Scientist: A tyrosine flanked by two phenylalanines marks this site, on a strand beside a leucine-rich helix. The target is a trafficking protein particle complex subunit from Nosematidae, and the binder is a helical miniprotein of 90 residues.

Target sequence: MISYFFILNSSGSMIFSYQKSPKFDTNSLLVLCSSLHSLKYLISEISKPTHKDKFYFESQTISMYTTLTGISFIFVGNENTNQIFKKIYGDFCNFVMLDPFYILGMPINCEKFRPEQYF

Starting binder: SEPEEEMKEELEELREIMQNYRITLADMKDVHAAMKRYVEAVEAFKAAGGGEDSEEAREKVEERRQEFRAEIEKMRELGEERKAAEARNN

Predicted complex (target, then binder):
């Protein structure tokens, strides 16, 4: 089960969010996202297309996938996320990145991009 | 730069702690404040460019590094205590 899903741009801003229910406290989410963004200094040494980190947090697991362009896909839950991430990343590339009107780093407002369909 | 490389080593240690122990939000709040100050000090050092201002910036970086190390060691100790407590209950 995936409880929360977030996408952070290269500057650490949240460009997509999903919370199943109940909702996480806003301050708690900000602390978590800021902390995960700060770990991006480690990613500059990785040459693979996508870098994955997995952390134990409270009673759940955080899985963070970071691309070479610095976009981070963060899953909070107790489910293996590898296959879900592949599908979501494919959709992100096809519906968001290839959209000629999308400005890189801006919030995602694409109806076709619905990552929650895979949760 | 040397301070930036040292910071990467400290952040790797934090990453390893988070990968090996159950971490709470309270743990993250304490570490987050120290981490932010440390990153900011290293960035200020890089901006100083190597003059007399960089000597002062280097001293600040070392101060923040020690504060950060204290916080991640506290996080590790709490993680070890939780692991030991779980083992006793099994």
């Amino acid at each position: 089960m995936i409880s929360y899903f977030f996408i952070l741009n290269s500057s650490g801003s949240m460009i997509f969010s999903y919370q199943k229910s109940p909702k996480f406290d806003t301050n708690s989410l900000l602390v978590l996202c800021s902390s995960l963004h700060s770990l991006k200094y480690l990613i500059s040494e990785i040459s693979k297309p996508t870098h994955k980190d997995k952390f134990y947090f409270e009673s759940q697991t955080i899985s963070m996938y970071t691309t070479l362009t610095g976009i981070s896909f963060i899953f909070v839950g107790n489910e293996n996320t590898n296959q879900i991430f592949k599908k979501i990343y494919g959709d992100f590339c096809n519906f968001v990145m290839l959209d000629p009107f999308y400005i890189l780093g801006m919030p995602i407002n694409c109806e076709k991009f619905r990552p929650e369909q895979y949760f | 730069s040397e301070p930036e490389e040292e910071m990467k080593e400290e952040l790797e240690e934090l990453r390893e702690i988070m990968q090996n122990y159950r971490i709470t939000l309270a743990d993250m709040k304490d570490v987050h404040a120290a981490m932010k100050r440390y990153v900011e000090a290293v960035e200020a050092f890089k901006a100083a460019g190597g003059g007399e201002d960089s000597e002062e910036a280097r001293e600040k970086v070392e101060e923040r590094r020690q504060e950060f190390r204290a916080e991640i060691e506290k996080m590790r100790e709490l993680g070890e205590e939780r692991k030991a407590a779980e083992a006793r209950n099994n």

Colleague: That tyrosine is the target's Y56, between F55 and F57. The binder's first helix and the following loop meet this strand, and its first two helices lie against the target's helix. All structures and binding outcomes here are computational estimates, with nothing measured.

Scientist: The first round is L25->R. Binder L25 starts the second helix, resting on target S28 and F57, with a backbone hydrogen bond to E58. Does arginine give better predicted affinity than the starting design has?

Colleague: No, poorer. The model no longer places the binder with confidence. A charged side chain probably suits the face of F57 less well than leucine does.

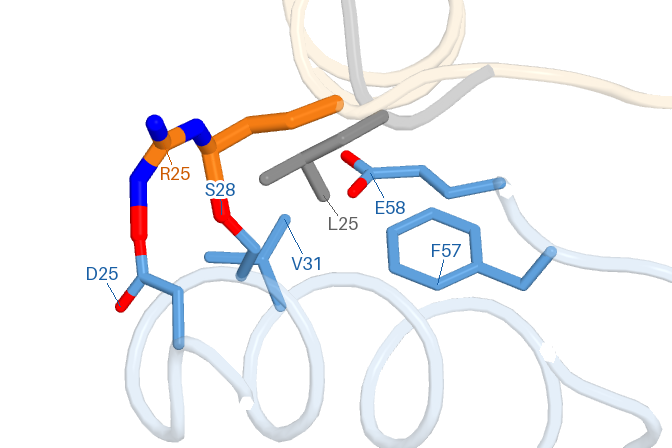
L25->R near target S28, V31, F57 and E58, with the old side chain gray, the new one orange and target residues blue. These views use one predicted model apiece and draw its polar contacts as dashes; a bond that most other predictions lack is treated as absent in the text.

Scientist: Next is M75->L, in the binder's third helix, where methionine has no consistent contact with the target. Is predicted binding worse or better?

Colleague: Worse, with no reliable docking arrangement. Interface contacts don't explain this, though the binder's own packing may be disturbed.

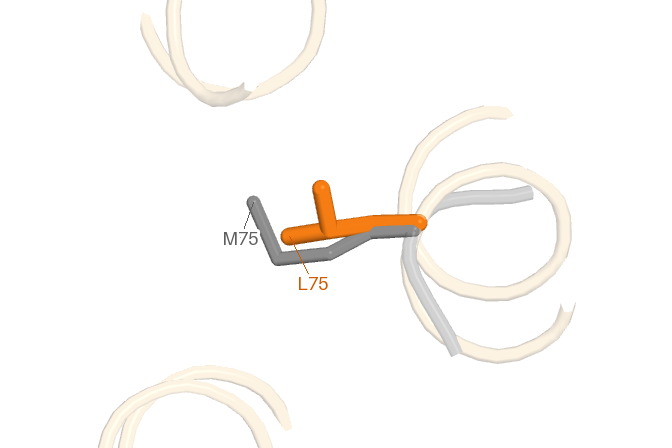
M75->L laid onto the earlier design's pose, with no target residue close enough to draw.

Scientist: L25->P replaces that same leucine against target S28 and F57. What is the predicted impact on binding strength?

Colleague: It decreases, and the binder's placement is uncertain. Proline has a shorter reach and restricts the backbone, which may matter so close to the hydrogen bond with target E58.

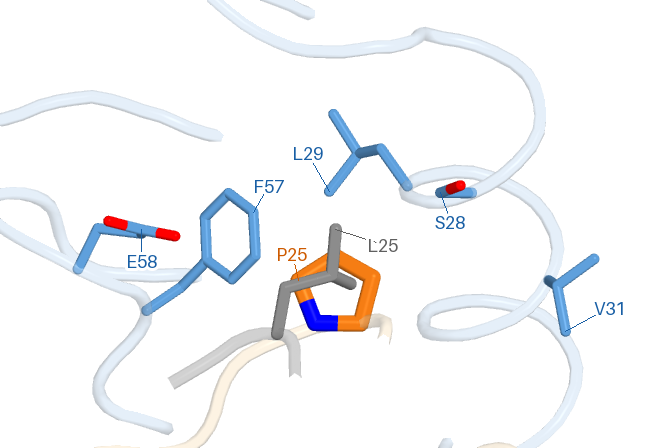
L25->P near target S28, L29, V31, F57 and E58.

Scientist: Binder N20, in the first helix, only grazes target Y56. Would an N20->Q variant be expected to lose grip?

Colleague: No, its predicted grip stays about the same. Glutamine makes no lasting target contact, so the position seems to contribute little with either amide. The starting design remains the incumbent, our best so far.

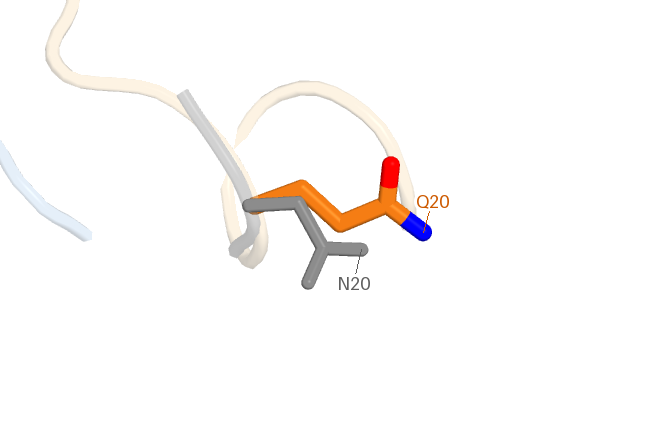
N20->Q, with no target residue close enough to draw.

Scientist: L25->K puts lysine in place of the leucine touching target S28, F57 and E58. Where does it land relative to the incumbent?

Colleague: Below it in the predictions, without a dependable pose. As with arginine, having acidic E58 nearby apparently doesn't make up for losing a compact hydrophobic side chain.

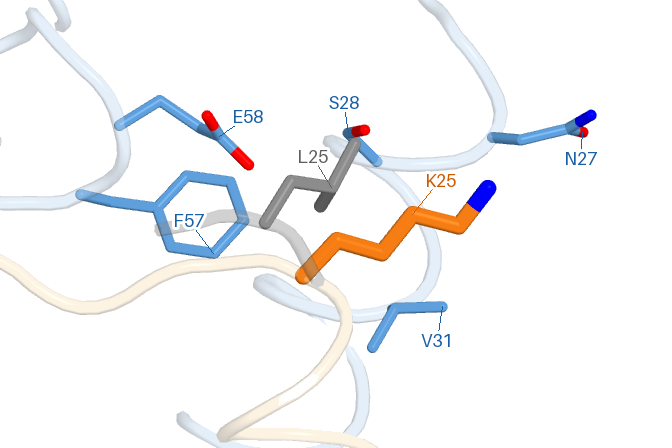
L25->K near target N27, S28, V31, F57 and E58.

Scientist: Now R15->Y, in the binder's first helix. The arginine leans on target L42, hydrogen-bonds to H51 and forms a salt bridge with D53. Does tyrosine improve predicted affinity?

Colleague: Yes, by a large margin, and this becomes the incumbent. Y15 packs against target L39, K40, I43, D53 and F55, and hydrogen-bonds to D53. The ring likely fills a mostly hydrophobic space between helix and strand while still offering a polar partner.

Its neighbours shift too. Binder L11, E12 and M18 gain target L39, I43 and L36, respectively. Binder M7 and L11 leave target Y41, and M18 loses its backbone bond to Y56.

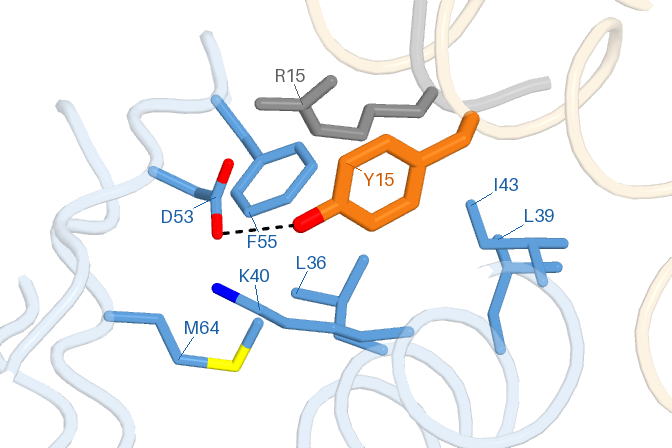
R15->Y among target L36, L39, K40, I43, D53, F55 and M64.

Scientist: On that background comes I23->V. Binder I23, in the loop, touches target F57 and makes backbone hydrogen bonds with Y56 and E58. Is binding predicted to be better or worse?

Colleague: Worse. Valine keeps F57 and the E58 bond but drops the Y56 bond. Binder Y15 also loses target K40, and binder Q19 loses a hydrogen bond to D53. The smaller side chain may seat the loop less firmly.

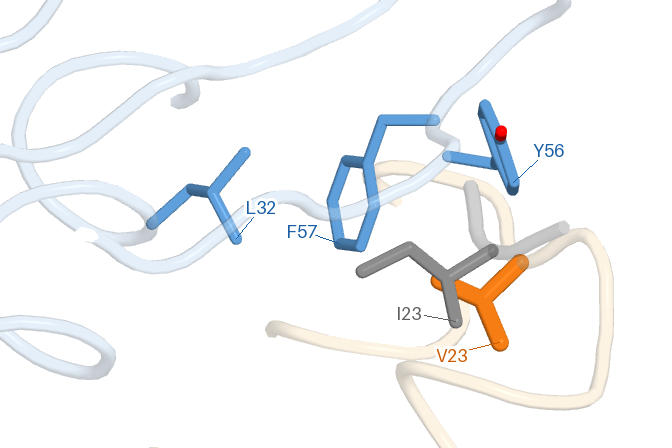
I23->V near target L32, Y56 and F57.

Scientist: I23->F replaces the same isoleucine, lying on target F57 and bonded to the strand. How does it affect computed binding strength?

Colleague: It increases, so F23 joins Y15 in the incumbent. The ring reaches target L32, F55, Y56 and F57, and both backbone bonds hold. Binder M18 regains its bond to Y56, although some packing by binder M18, L25 and M35 is lost. Together with valine, this suggests a hydrophobic hollow that rewards more bulk.

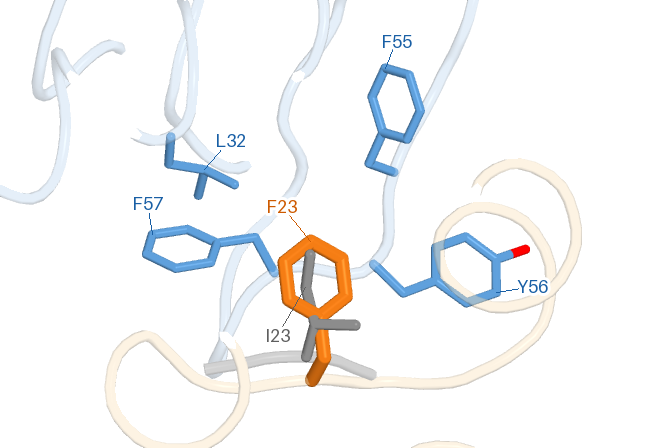
I23->F near target L32, F55, Y56 and F57.

Scientist: Then L25->I. Binder L25 now nestles against target F24, S28, L32 and F57, still bonded to E58. Would the variant be expected to lose grip?

Colleague: Yes, its predicted grip loosens greatly. Isoleucine keeps S28, F57 and the E58 bond but misses F24 and L32. Binder F23 comes away from target L32 and F55, and binder M18 loses its Y56 bond. Hydrophobicity alone seems insufficient, since branching nearer the backbone changes the fit.

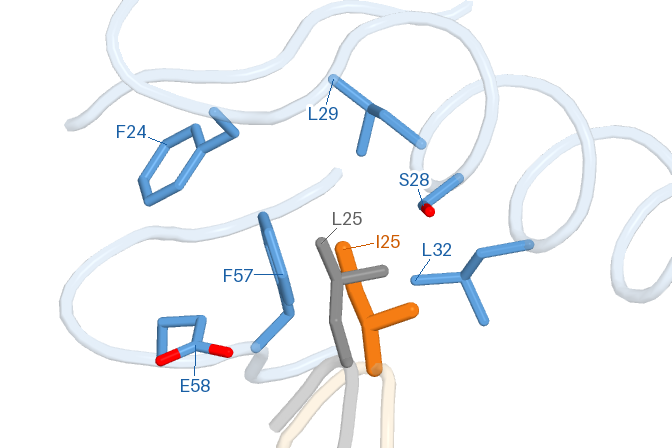
L25->I near target F24, S28, L29, L32, F57 and E58.

Scientist: Binder L11, in the first helix, sits against target L39 and L42. Where does L11->D fall against the incumbent?

Colleague: Far below it, with no trustworthy pose predicted. Aspartate would press a charge against leucines, which is probably costly, and it is also a poorer helix former.

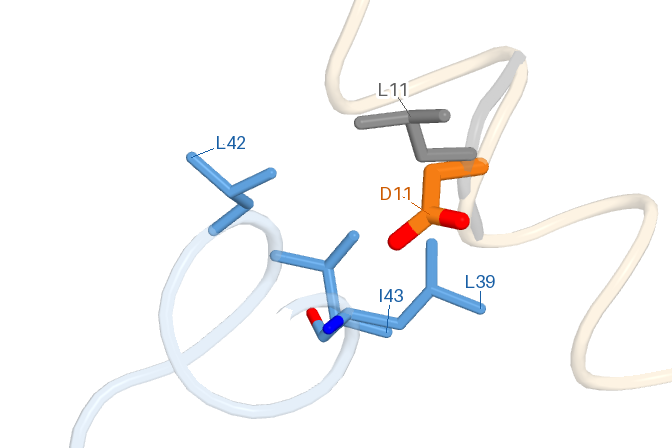
L11->D laid onto the earlier design's pose, near target L39, L42 and I43.

Scientist: Y15->H changes the binder's tyrosine that touches target L39, K40, I43, D53 and F55. Does it bring better predicted affinity?

Colleague: No, about equal, so tyrosine stays. Histidine retains packing on L39, I43 and F55 and the hydrogen bond to D53. Nearby contacts reshuffle, with binder M18 trading target L36 for L39 and F55, and binder F23 and L25 losing L32. A ring that can hydrogen-bond seems to be the useful shared feature.

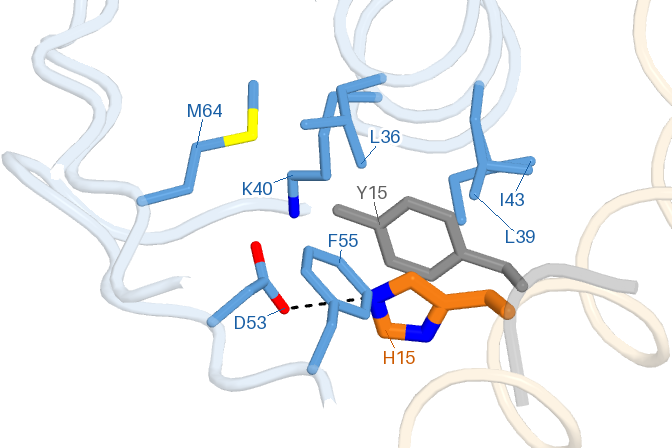
Y15->H among target L36, L39, K40, I43, D53, F55 and M64.

Scientist: Binder M35, in the second helix, rests on target L39. Is modelled binding worse or better with M35->Y?

Colleague: Much worse, and no convincing complex emerges. A rigid ring may not fit where flexible methionine lies against the target's helix.

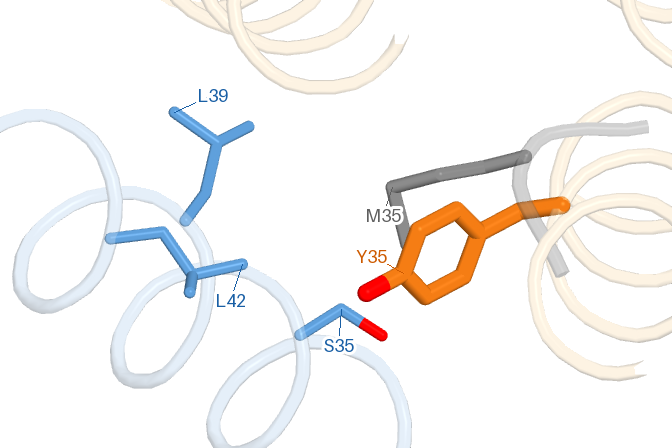
M35->Y near target S35, L39 and L42.

Scientist: M35->F puts a ring without the hydroxyl in place of that methionine on target L39. What happens to predicted binding strength?

Colleague: It drops sharply, again leaving the pose unresolved. Since both aromatics fare badly, bulk or shape is a likelier cause than tyrosine's hydroxyl.

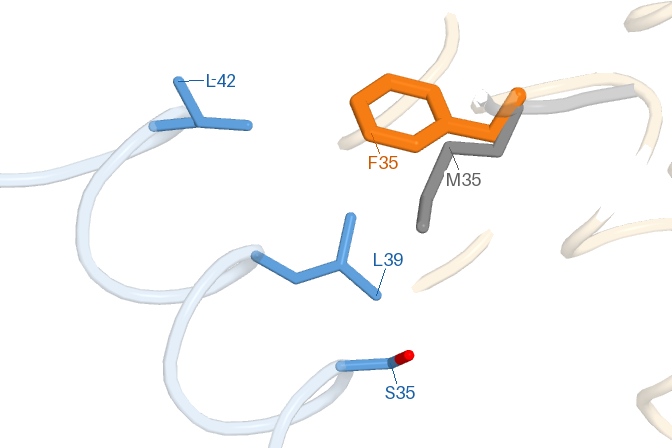
M35->F laid onto the earlier design's pose, near target S35, L39 and L42.

Scientist: Binder V39, a turn further along, has no regular target contact in the incumbent. Would V39->M be expected to weaken the grip?

Colleague: No, the predicted grip tightens, and M39 is carried forward. Methionine itself just brushes target L42, but binder K8 gains packing on I46 and binder E12 gains a hydrogen bond to S47. The benefit may be indirect, through how the binder's helices settle together.

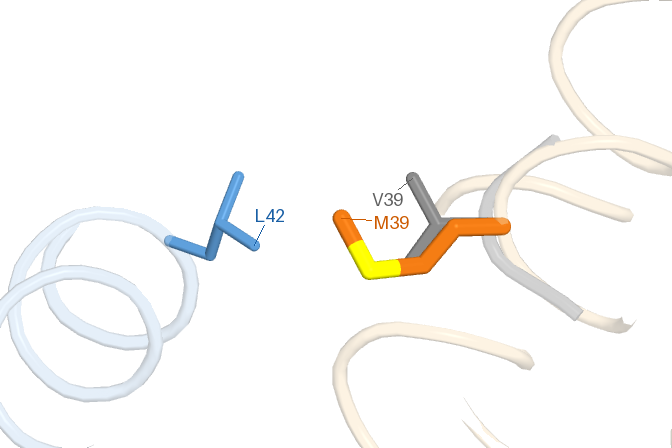
V39->M near target L42.

Scientist: Binder K8, in the first helix, forms a salt bridge with target E45 and lies against I46. Where does K8->Y land relative to the new incumbent?

Colleague: On par in the predictions, so lysine stays. Tyrosine packs on target L42 and I46, while the salt bridge and binder E12's bond to S47 disappear. Added packing plausibly offsets the lost polar interactions.

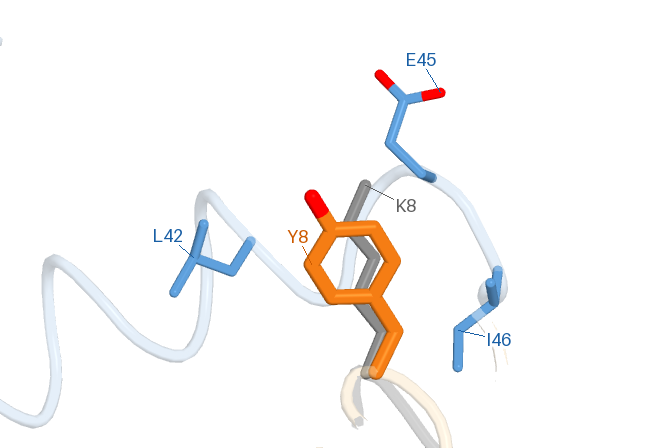
K8->Y near target L42, E45 and I46.

Scientist: Now L11->P, where the binder's leucine currently touches target L39. Does proline give better predicted affinity?

Colleague: No, far poorer. Proline still touches target L39 and adds L42, and binder M35 gains S35. However, binder K8 loses its salt bridge with target E45, and binder E12 its bond to S47. Proline lacks the backbone NH a helix needs, so it probably distorts this stretch.

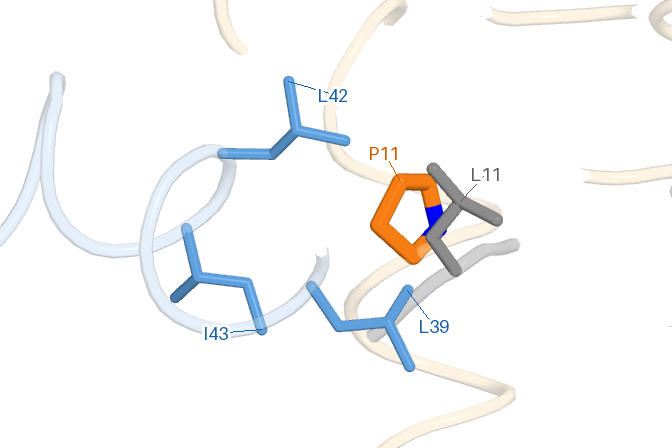
L11->P near target L39, L42 and I43.

Scientist: Which design comes out best overall?

Colleague: The one carrying R15->Y/I23->F/V39->M. It is predicted to bind far better than the start, with a confidently modelled interface.

Final binder: SEPEEEMKEELEELYEIMQNYRFTLADMKDVHAAMKRYMEAVEAFKAAGGGEDSEEAREKVEERRQEFRAEIEKMRELGEERKAAEARNN

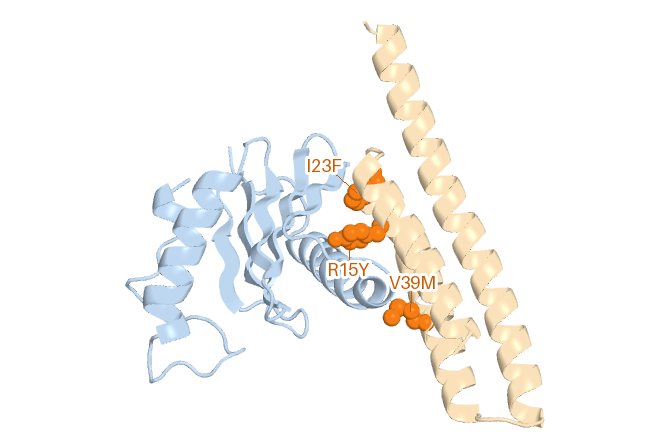
The final complex, with the target pale blue, the binder pale orange and side chains that differ from the start as orange spheres.

Scientist: So what does this target want from a binder?

Colleague: The predictions favor hydrophobic packing between its helix and strand, supported by backbone hydrogen bonds to target Y56 and E58 from binder positions 18, 23 and 25. Binder position 15 suits a hydrogen-bonding ring, tyrosine or histidine, reaching target L39, I43, F55 and D53. Position 23 suits phenylalanine against target L32 and F55 through F57, and position 25 suits leucine beside target F24, L32 and F57.

They also favor binder L11 and M35 against target L39, and methionine over valine at binder position 39. Position 8 accepts lysine or tyrosine, and position 20 either amide. The substitutions to avoid in the binder are aspartate or proline at 11, valine at 23, positive charge, proline or isoleucine at 25, aromatic rings at 35, and leucine at 75, even though that position lies away from the interface.